Nanobody mutations against Bradyrhizobium HicA

The target was the HicA toxin of a Bradyrhizobium toxin-antitoxin system: MHKQKKPAAELEEIVKQRIGAGDFKVTVHRNPETGWHATIYGRQPAEVHRCQIMAETVVAELCQHYDLAD

The starting binder was a nanobody, numbered sequentially along its chain: QVQLQESGGGLVQAGGSLRLSCAVSGSLSGLLLLDWYRQAPGKQRELVASLESGGTAAYADSVKGRFTITRDNAKNTVYLQMNSLKPEDTAVYYCHAVKLDVRRPGSFLHYWGQGTQVTVSS

Backbone model:
Amino acid sequence: MHKQKKPAAELEEIVKQRIGAGDFKVTVHRNPETGWHATIYGRQPAEVHRCQIMAETVVAELCQHYDLAD
Amino acid sequence: QVQLQESGGGLVQAGGSLRLSCAVSGSLSGLLLLDWYRQAPGKQRELVASLESGGTAAYADSVKGRFTITRDNAKNTVYLQMNSLKPEDTAVYYCHAVKLDVRRPGSFLHYWGQGTQVTVSS
């Protein structure tokens, strides 16, 4: 089945909204194995760590439905 | 469906210690993270410590080495041991939980306690 394509900014916003409030940025990158992945950046390593745990759950679900558009 | 109730706050001298407790009730199925946050007057709420369900803890740089987050599974209670307290630690401390939302895969449920005041005098 052909997955729906979404721009990086839209995927980043979805991931950020699902994680919730916090001082962090979501950046989506192309990944040869899964098509794309999300990386959390922020000033507080503990916040980045907890947000990355949550992001892995979100991306696993989103990758079933969406590919990264060019 | 999850309730969090903090206790153990109070007034303490700088250099002193205090232990906060967070009683967790309700369903713990799908629990992912247990956190302590704090908010000082005029500042944004900030993460203090985070404990993932597998037992790994992470700490804000400002409290690392002084604060310890732990969990007693038998009592369903999360603790924050605070040592070497400074006036800068004065804040309302909040317990927070994140659960997986089994009805909406890839989504989370968030639960907050009402907070407990910690005041560190110089």

All structures and binding effects here were predicted by computation, not measured.

1. The first mutant combined L32->I in CDR1 and G106->K in CDR3. L32 had rested against target I53, and the G106 backbone had hydrogen-bonded to target R18. In the model, the pair appeared to impair binding severely. No reliable pose emerged; a side chain at 106 may have crowded the loop, though neither mutation was isolated.

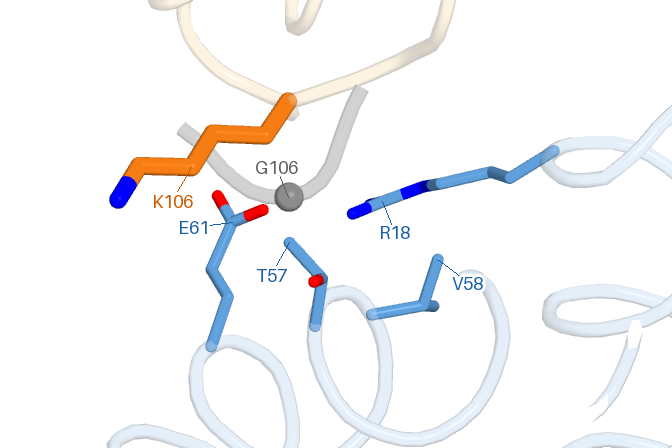
G106->K near target R18 and E61, with the old side chain gray, the new one orange and target residues blue. Only one of the repeated predictions is pictured each time, with dashes for its possible hydrogen bonds; only those that persist from model to model count as bonds in the text.

2. L100->S and G106->V altered CDR3, where L100 had grazed target T57 and G106 had bonded to target R18. The modeled complex suggested looser binding than with the running best, still the starting design. Its pose was uncertain, perhaps because valine cannot adopt all of glycine's backbone shapes.

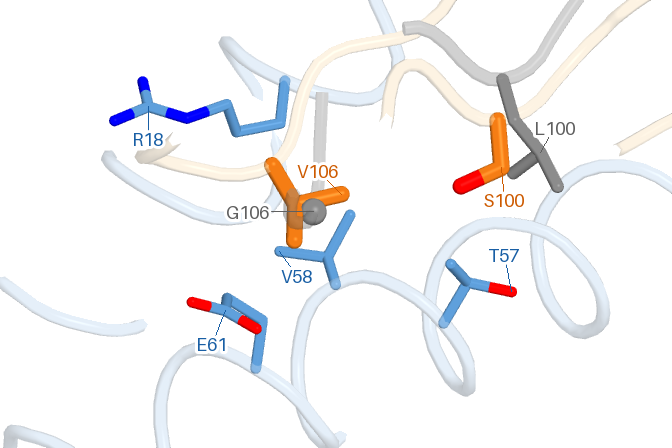
G106->V and L100->S near target R18, T57 and E61.

3. L33->F and D35->Y changed CDR1. L33 had packed against target R50 and M54, and D35 had formed a salt bridge with that arginine. Affinity was estimated to be far lower than that of the running best. The binder could not be placed reliably, plausibly because tyrosine removed the charge pairing.

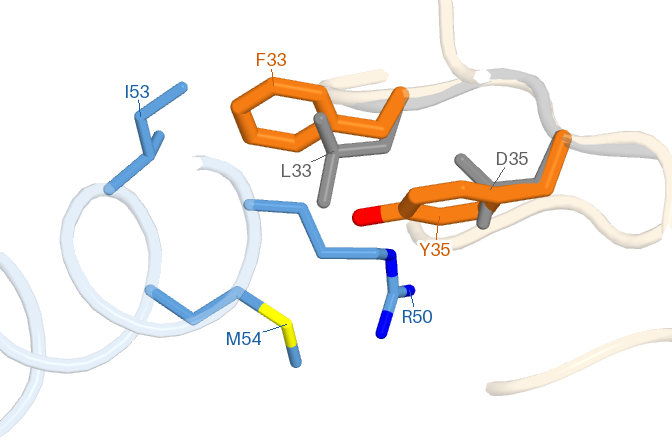
L33->F and D35->Y, overlaid on the earlier pose, near target R50, I53 and M54.

4. P105->D replaced a CDR3 proline lying against target E61. It left the predicted hold on the target looser. Aspartate kept that contact, but binder S50 left target R50, and binder H110 lost its hydrogen bond to the target I19 backbone. Repulsion between the two acids, or a more flexible loop, could explain this.

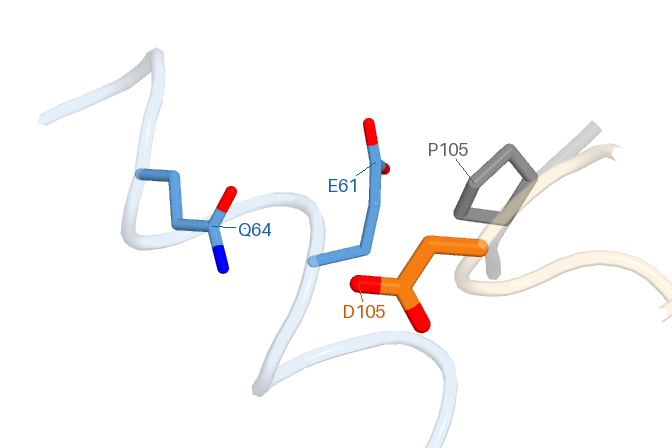
P105->D near target E61 and Q64.

5. S50->N in CDR2 came with F108->M in CDR3. S50 had touched target R50, while F108 had nestled among target R18, M54, T57 and V58. Computed affinity decreased sharply, and no dependable pose was found. Methionine may have been a poor substitute for the broad ring, although asparagine could also have contributed.

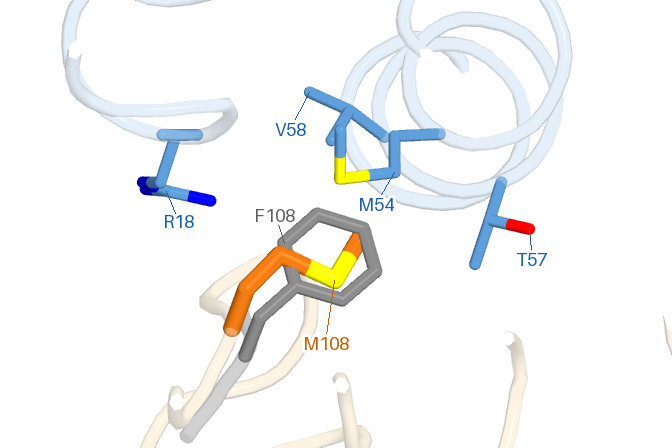
F108->M near target R18, M54, T57 and V58.

6. L32->R and L33->I replaced leucines touching target I53 and target R50 and M54, respectively. As modeled, they appeared to leave binding essentially unaffected and were not kept. R32 hydrogen-bonded to target T57, and I33 preserved the leucine's contacts. New hydrogen bonds elsewhere may have been offset by lost CDR2 packing on target R50 and I53.

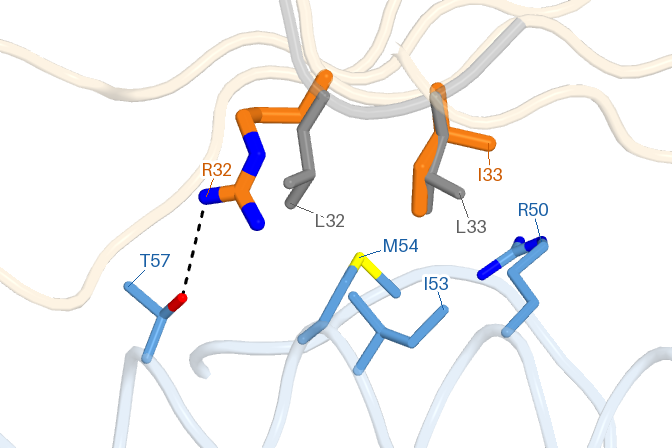
L32->R and L33->I near target R50, I53, M54 and T57.

7. L28->I and L33->F both lay in CDR1. L28 had no lasting target contact, and L33 had lain against target R50 and M54. The modeled complex suggested tighter binding, and this mutant became the running best. I28 made no steady contact either, whereas F33 added target I53, which binder L32 released. The larger ring probably covered this helix face better, though the mutations were not separated. The result also pointed to D35->Y as the likelier problem in mutant 3.

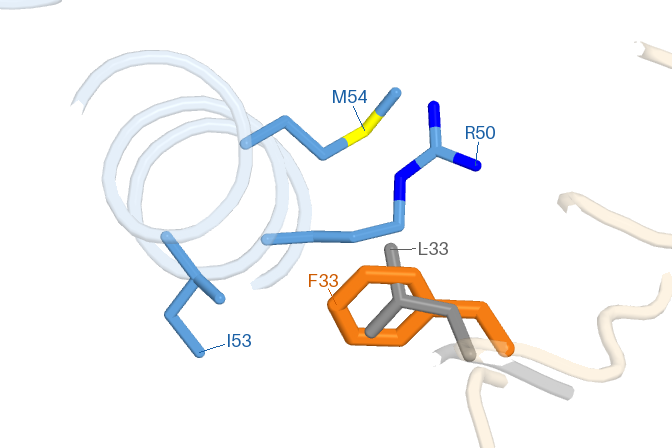
L33->F near target R50, I53 and M54.

8. G106->M and H110->Q changed CDR3 residues that had hydrogen-bonded to target R18 and the target I19 backbone, respectively. Estimated affinity was much lower than that of the running best, with no trustworthy pose. As in the earlier G106 mutants, the loop may have needed glycine, but a second mutation again clouded the cause.

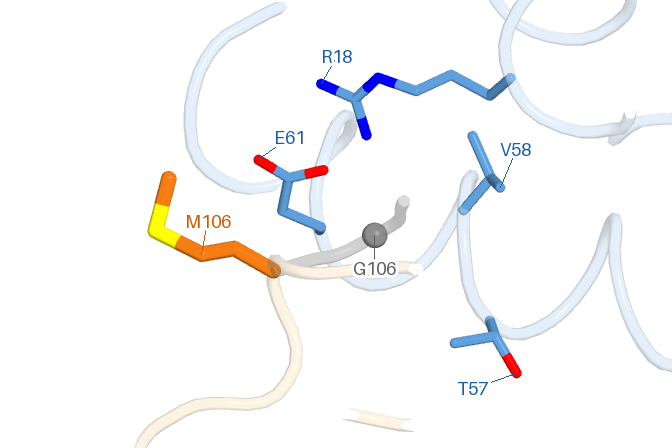
G106->M near target R18, T57, V58 and E61.

9. S50->I and S107->H replaced serines that had only brushed target R50 and R18, respectively. They left the predicted hold tighter, and both were carried forward. I50 packed against target A46 and R50, while H107 both lay against target R18 and hydrogen-bonded to it. The larger side chains probably filled unused space, outweighing lost contacts with target Q44 and E61, but their separate shares were unknown.

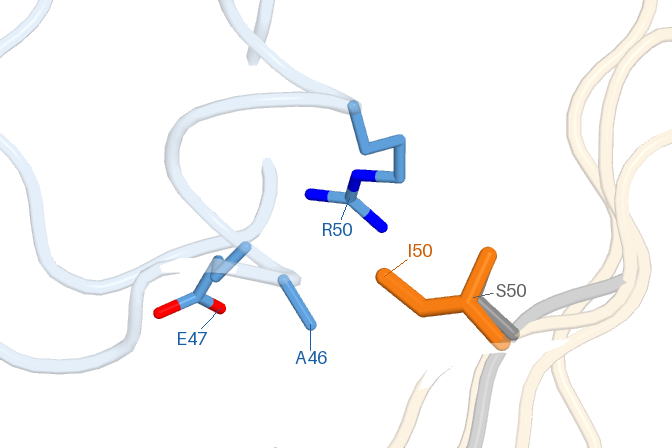
S50->I near target A46, E47 and R50.

10. F33->K and F108->L exchanged two binder rings, the first against target R50, I53 and M54 and the second against target R18, M54, T57 and V58. Predicted affinity fell steeply, and the pose was unresolved. Lysine may have been repelled by target R50, and leucine offered less surface than phenylalanine.

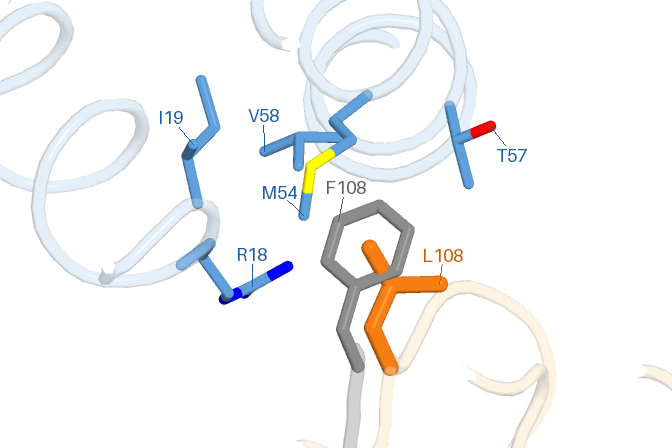
F108->L, overlaid on the earlier pose, near target R18, M54, T57 and V58.

11. V98->L and F108->Q altered CDR3 residues that both touched target M54, with F108 also spanning target R18, T57 and V58. The modeled pair appeared to weaken binding greatly and gave no credible pose. Polar glutamine probably suited this largely hydrophobic patch poorly, and leucine may have added crowding.

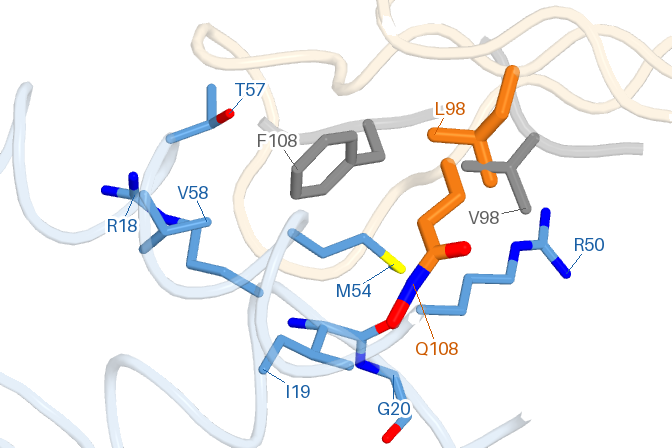
F108->Q and V98->L near target R18, M54, T57 and V58.

12. F108->G and H110->L removed the ring beside target M54 and V58 and the histidine bonded to the target I19 backbone. The model suggested far looser binding, without a settled pose. Glycine presumably left the patch uncovered, and leucine's side chain could not hydrogen-bond.

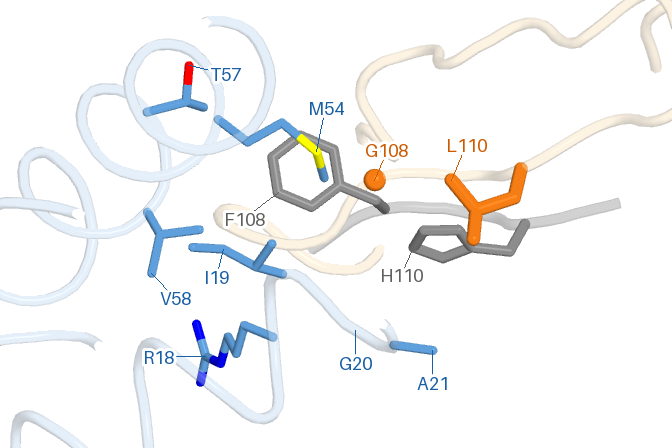
F108->G and H110->L near target R18, I19, M54 and V58.

13. A58->V in CDR2 accompanied F108->V. A58 had touched target A46, and F108 had covered target R18, M54, T57 and V58. Affinity was estimated to be lower than that of the running best. Binder V58 added target H49, but V108 reached only target M54, which probably cost more than was gained. The contacts did not explain why this mutant suffered less than the other F108 mutants.

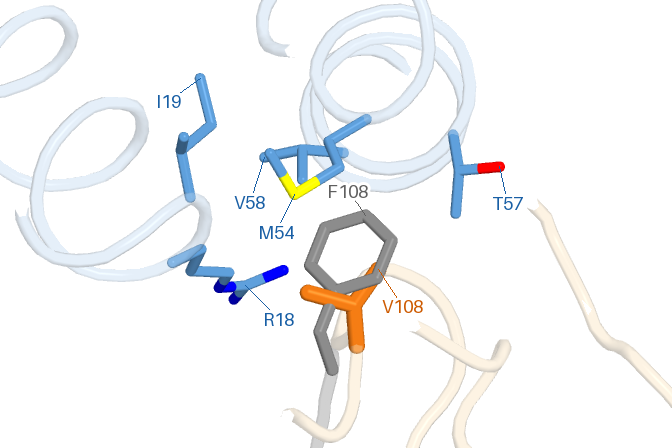
F108->V near target R18, M54, T57 and V58.

14. I50->A and E52->D shortened two CDR2 side chains. I50 had packed against target A46 and R50, and E52 had hydrogen-bonded to target H49. The mutations left the computed hold looser. A50 merely skimmed target R50, and D52 made no persistent contact, so both were probably too short.

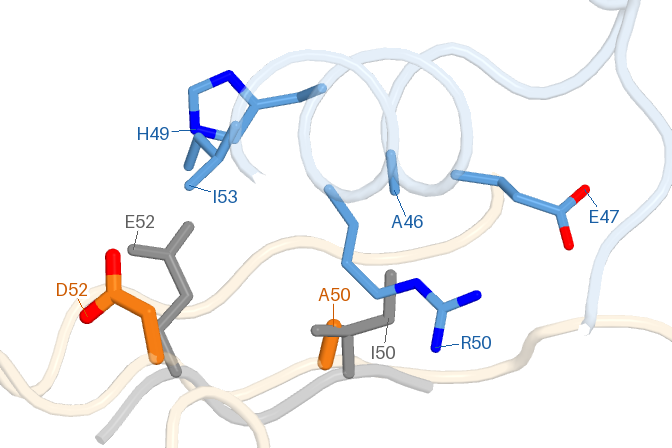
I50->A and E52->D near target A46, H49 and R50.

15. D35->W and H110->W replaced the salt-bridge partner of target R50 and the residue bonded to the target I19 backbone. Predicted affinity decreased relative to the running best. W110 kept that bond and added target G20 and A21, while W35 only leaned on target R50. Binder F33 lost target M54, and binder I50 lost target A46. As with tyrosine at 35, lost charge and added bulk were the likely causes.

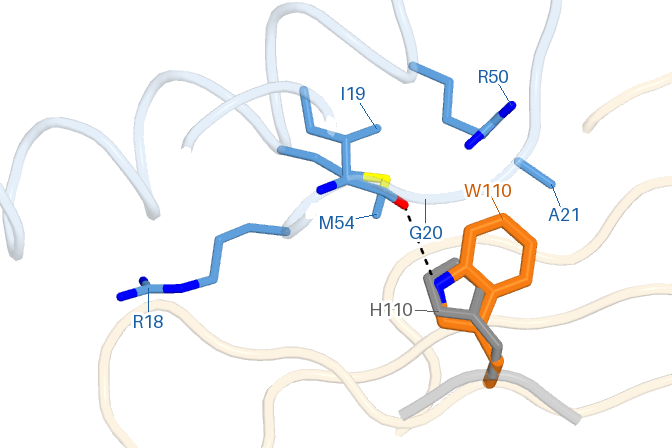
H110->W near target I19, G20 and A21.

16. A58->E changed the CDR2 alanine next to target A46. In the model it appeared to leave binding about the same, and it was not adopted. Glutamate kept that contact and reached target H49, as valine had, suggesting that extra contact there was worth little.

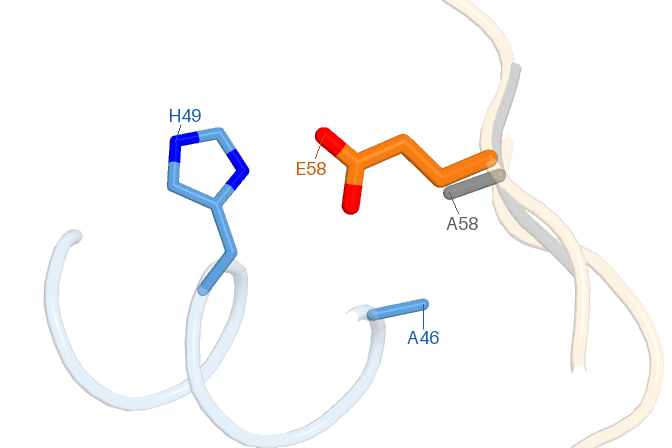
A58->E near target A46 and H49.

17. H96->Y replaced a CDR3 histidine in marginal contact with target A21 and R50. The modeled complex suggested tighter binding, making this the running best. Y96 packed against target A21, and binder H110 shifted its hydrogen bond from the backbone of target I19 to that of R18. The longer ring probably sat more snugly against this target loop.

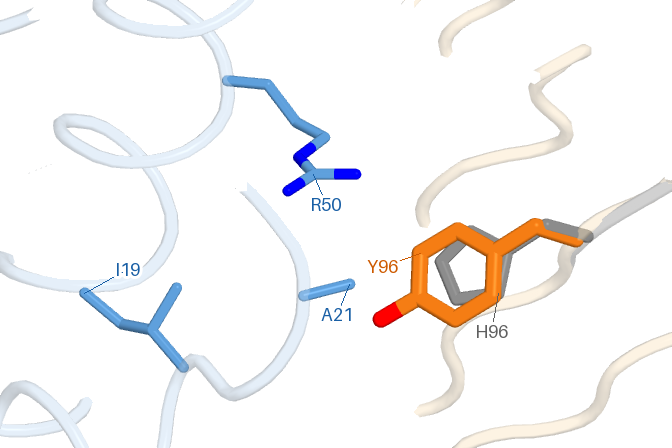
H96->Y near target I19, A21 and R50.

18. E52->R and Y59->N altered CDR2, where E52 had hydrogen-bonded to target H49 and Y59 had scarcely reached target A46. Estimated affinity was close to that of the running best, which was retained. R52 packed on target I53, perhaps compensating for the lost bond, and N59 remained peripheral.

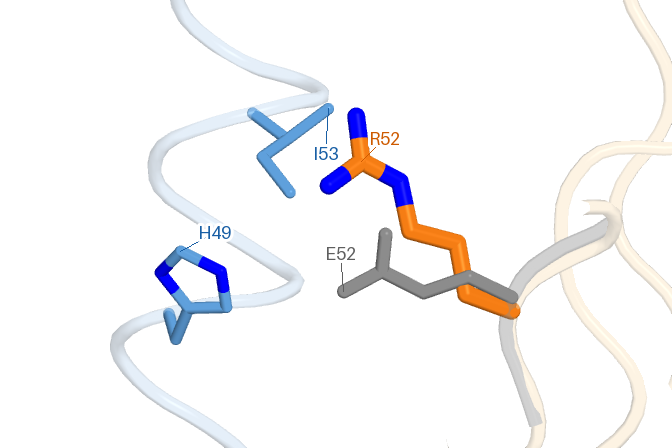
E52->R near target H49 and I53.

19. F33->V replaced the ring lying across target R50, I53 and M54. It left the predicted hold looser. V33 retained only target R50, and binder D61 lost a backbone hydrogen bond to target Q44. Valine was probably too small to span the patch, whereas leucine and isoleucine had at least reached target M54.

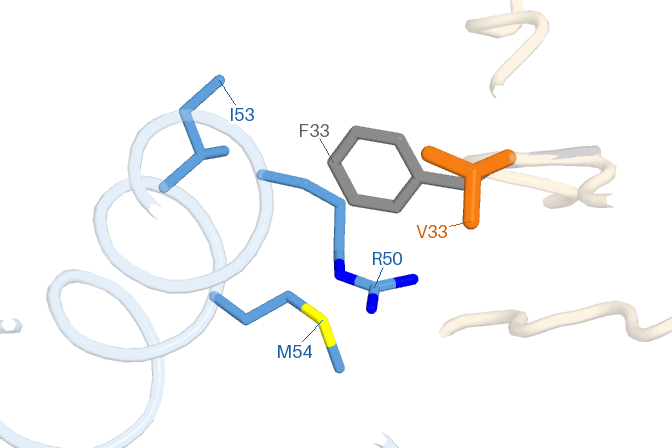
F33->V near target R50, I53 and M54.

The best design was mutant 17, carrying L28->I, L33->F, S50->I, H96->Y and S107->H. It had a confidently modeled interface and was predicted to bind far better than the start: QVQLQESGGGLVQAGGSLRLSCAVSGSISGLLFLDWYRQAPGKQRELVAILESGGTAAYADSVKGRFTITRDNAKNTVYLQMNSLKPEDTAVYYCYAVKLDVRRPGHFLHYWGQGTQVTVSS

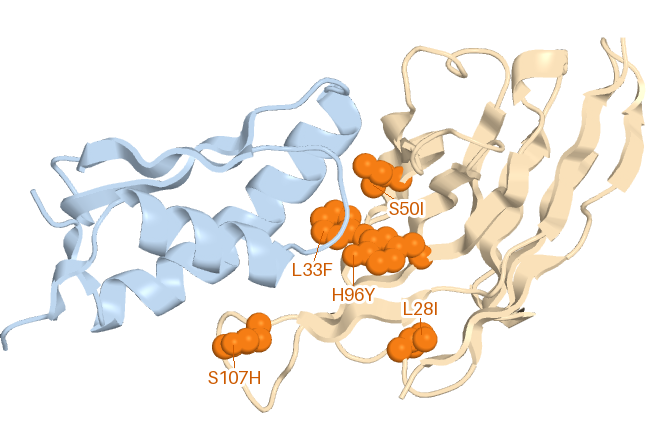
The final complex, with the target pale blue, the binder pale orange and side chains differing from the start as orange spheres.

The predictions favored aromatic cover for the target's helical surface: binder F33 over target R50, I53 and M54, and binder F108 over target R18, M54, T57 and V58. Target R50 was best served by an acid at binder 35, with a hydrogen bond from binder Y37 and hydrophobic packing from binder I50. Around target R18 to A21, the favored binder residues were G106, H107 and H110 for hydrogen bonds and Y96 for packing. Long side chains at binder 52 and several choices at 58 seemed tolerated.

The predictions argued against small or charged residues at binder 33, an acid at 105, bulky aromatics at 35, and replacing G106 or F108. The evidence for those last three positions, and for charge at 33, came only from double mutants.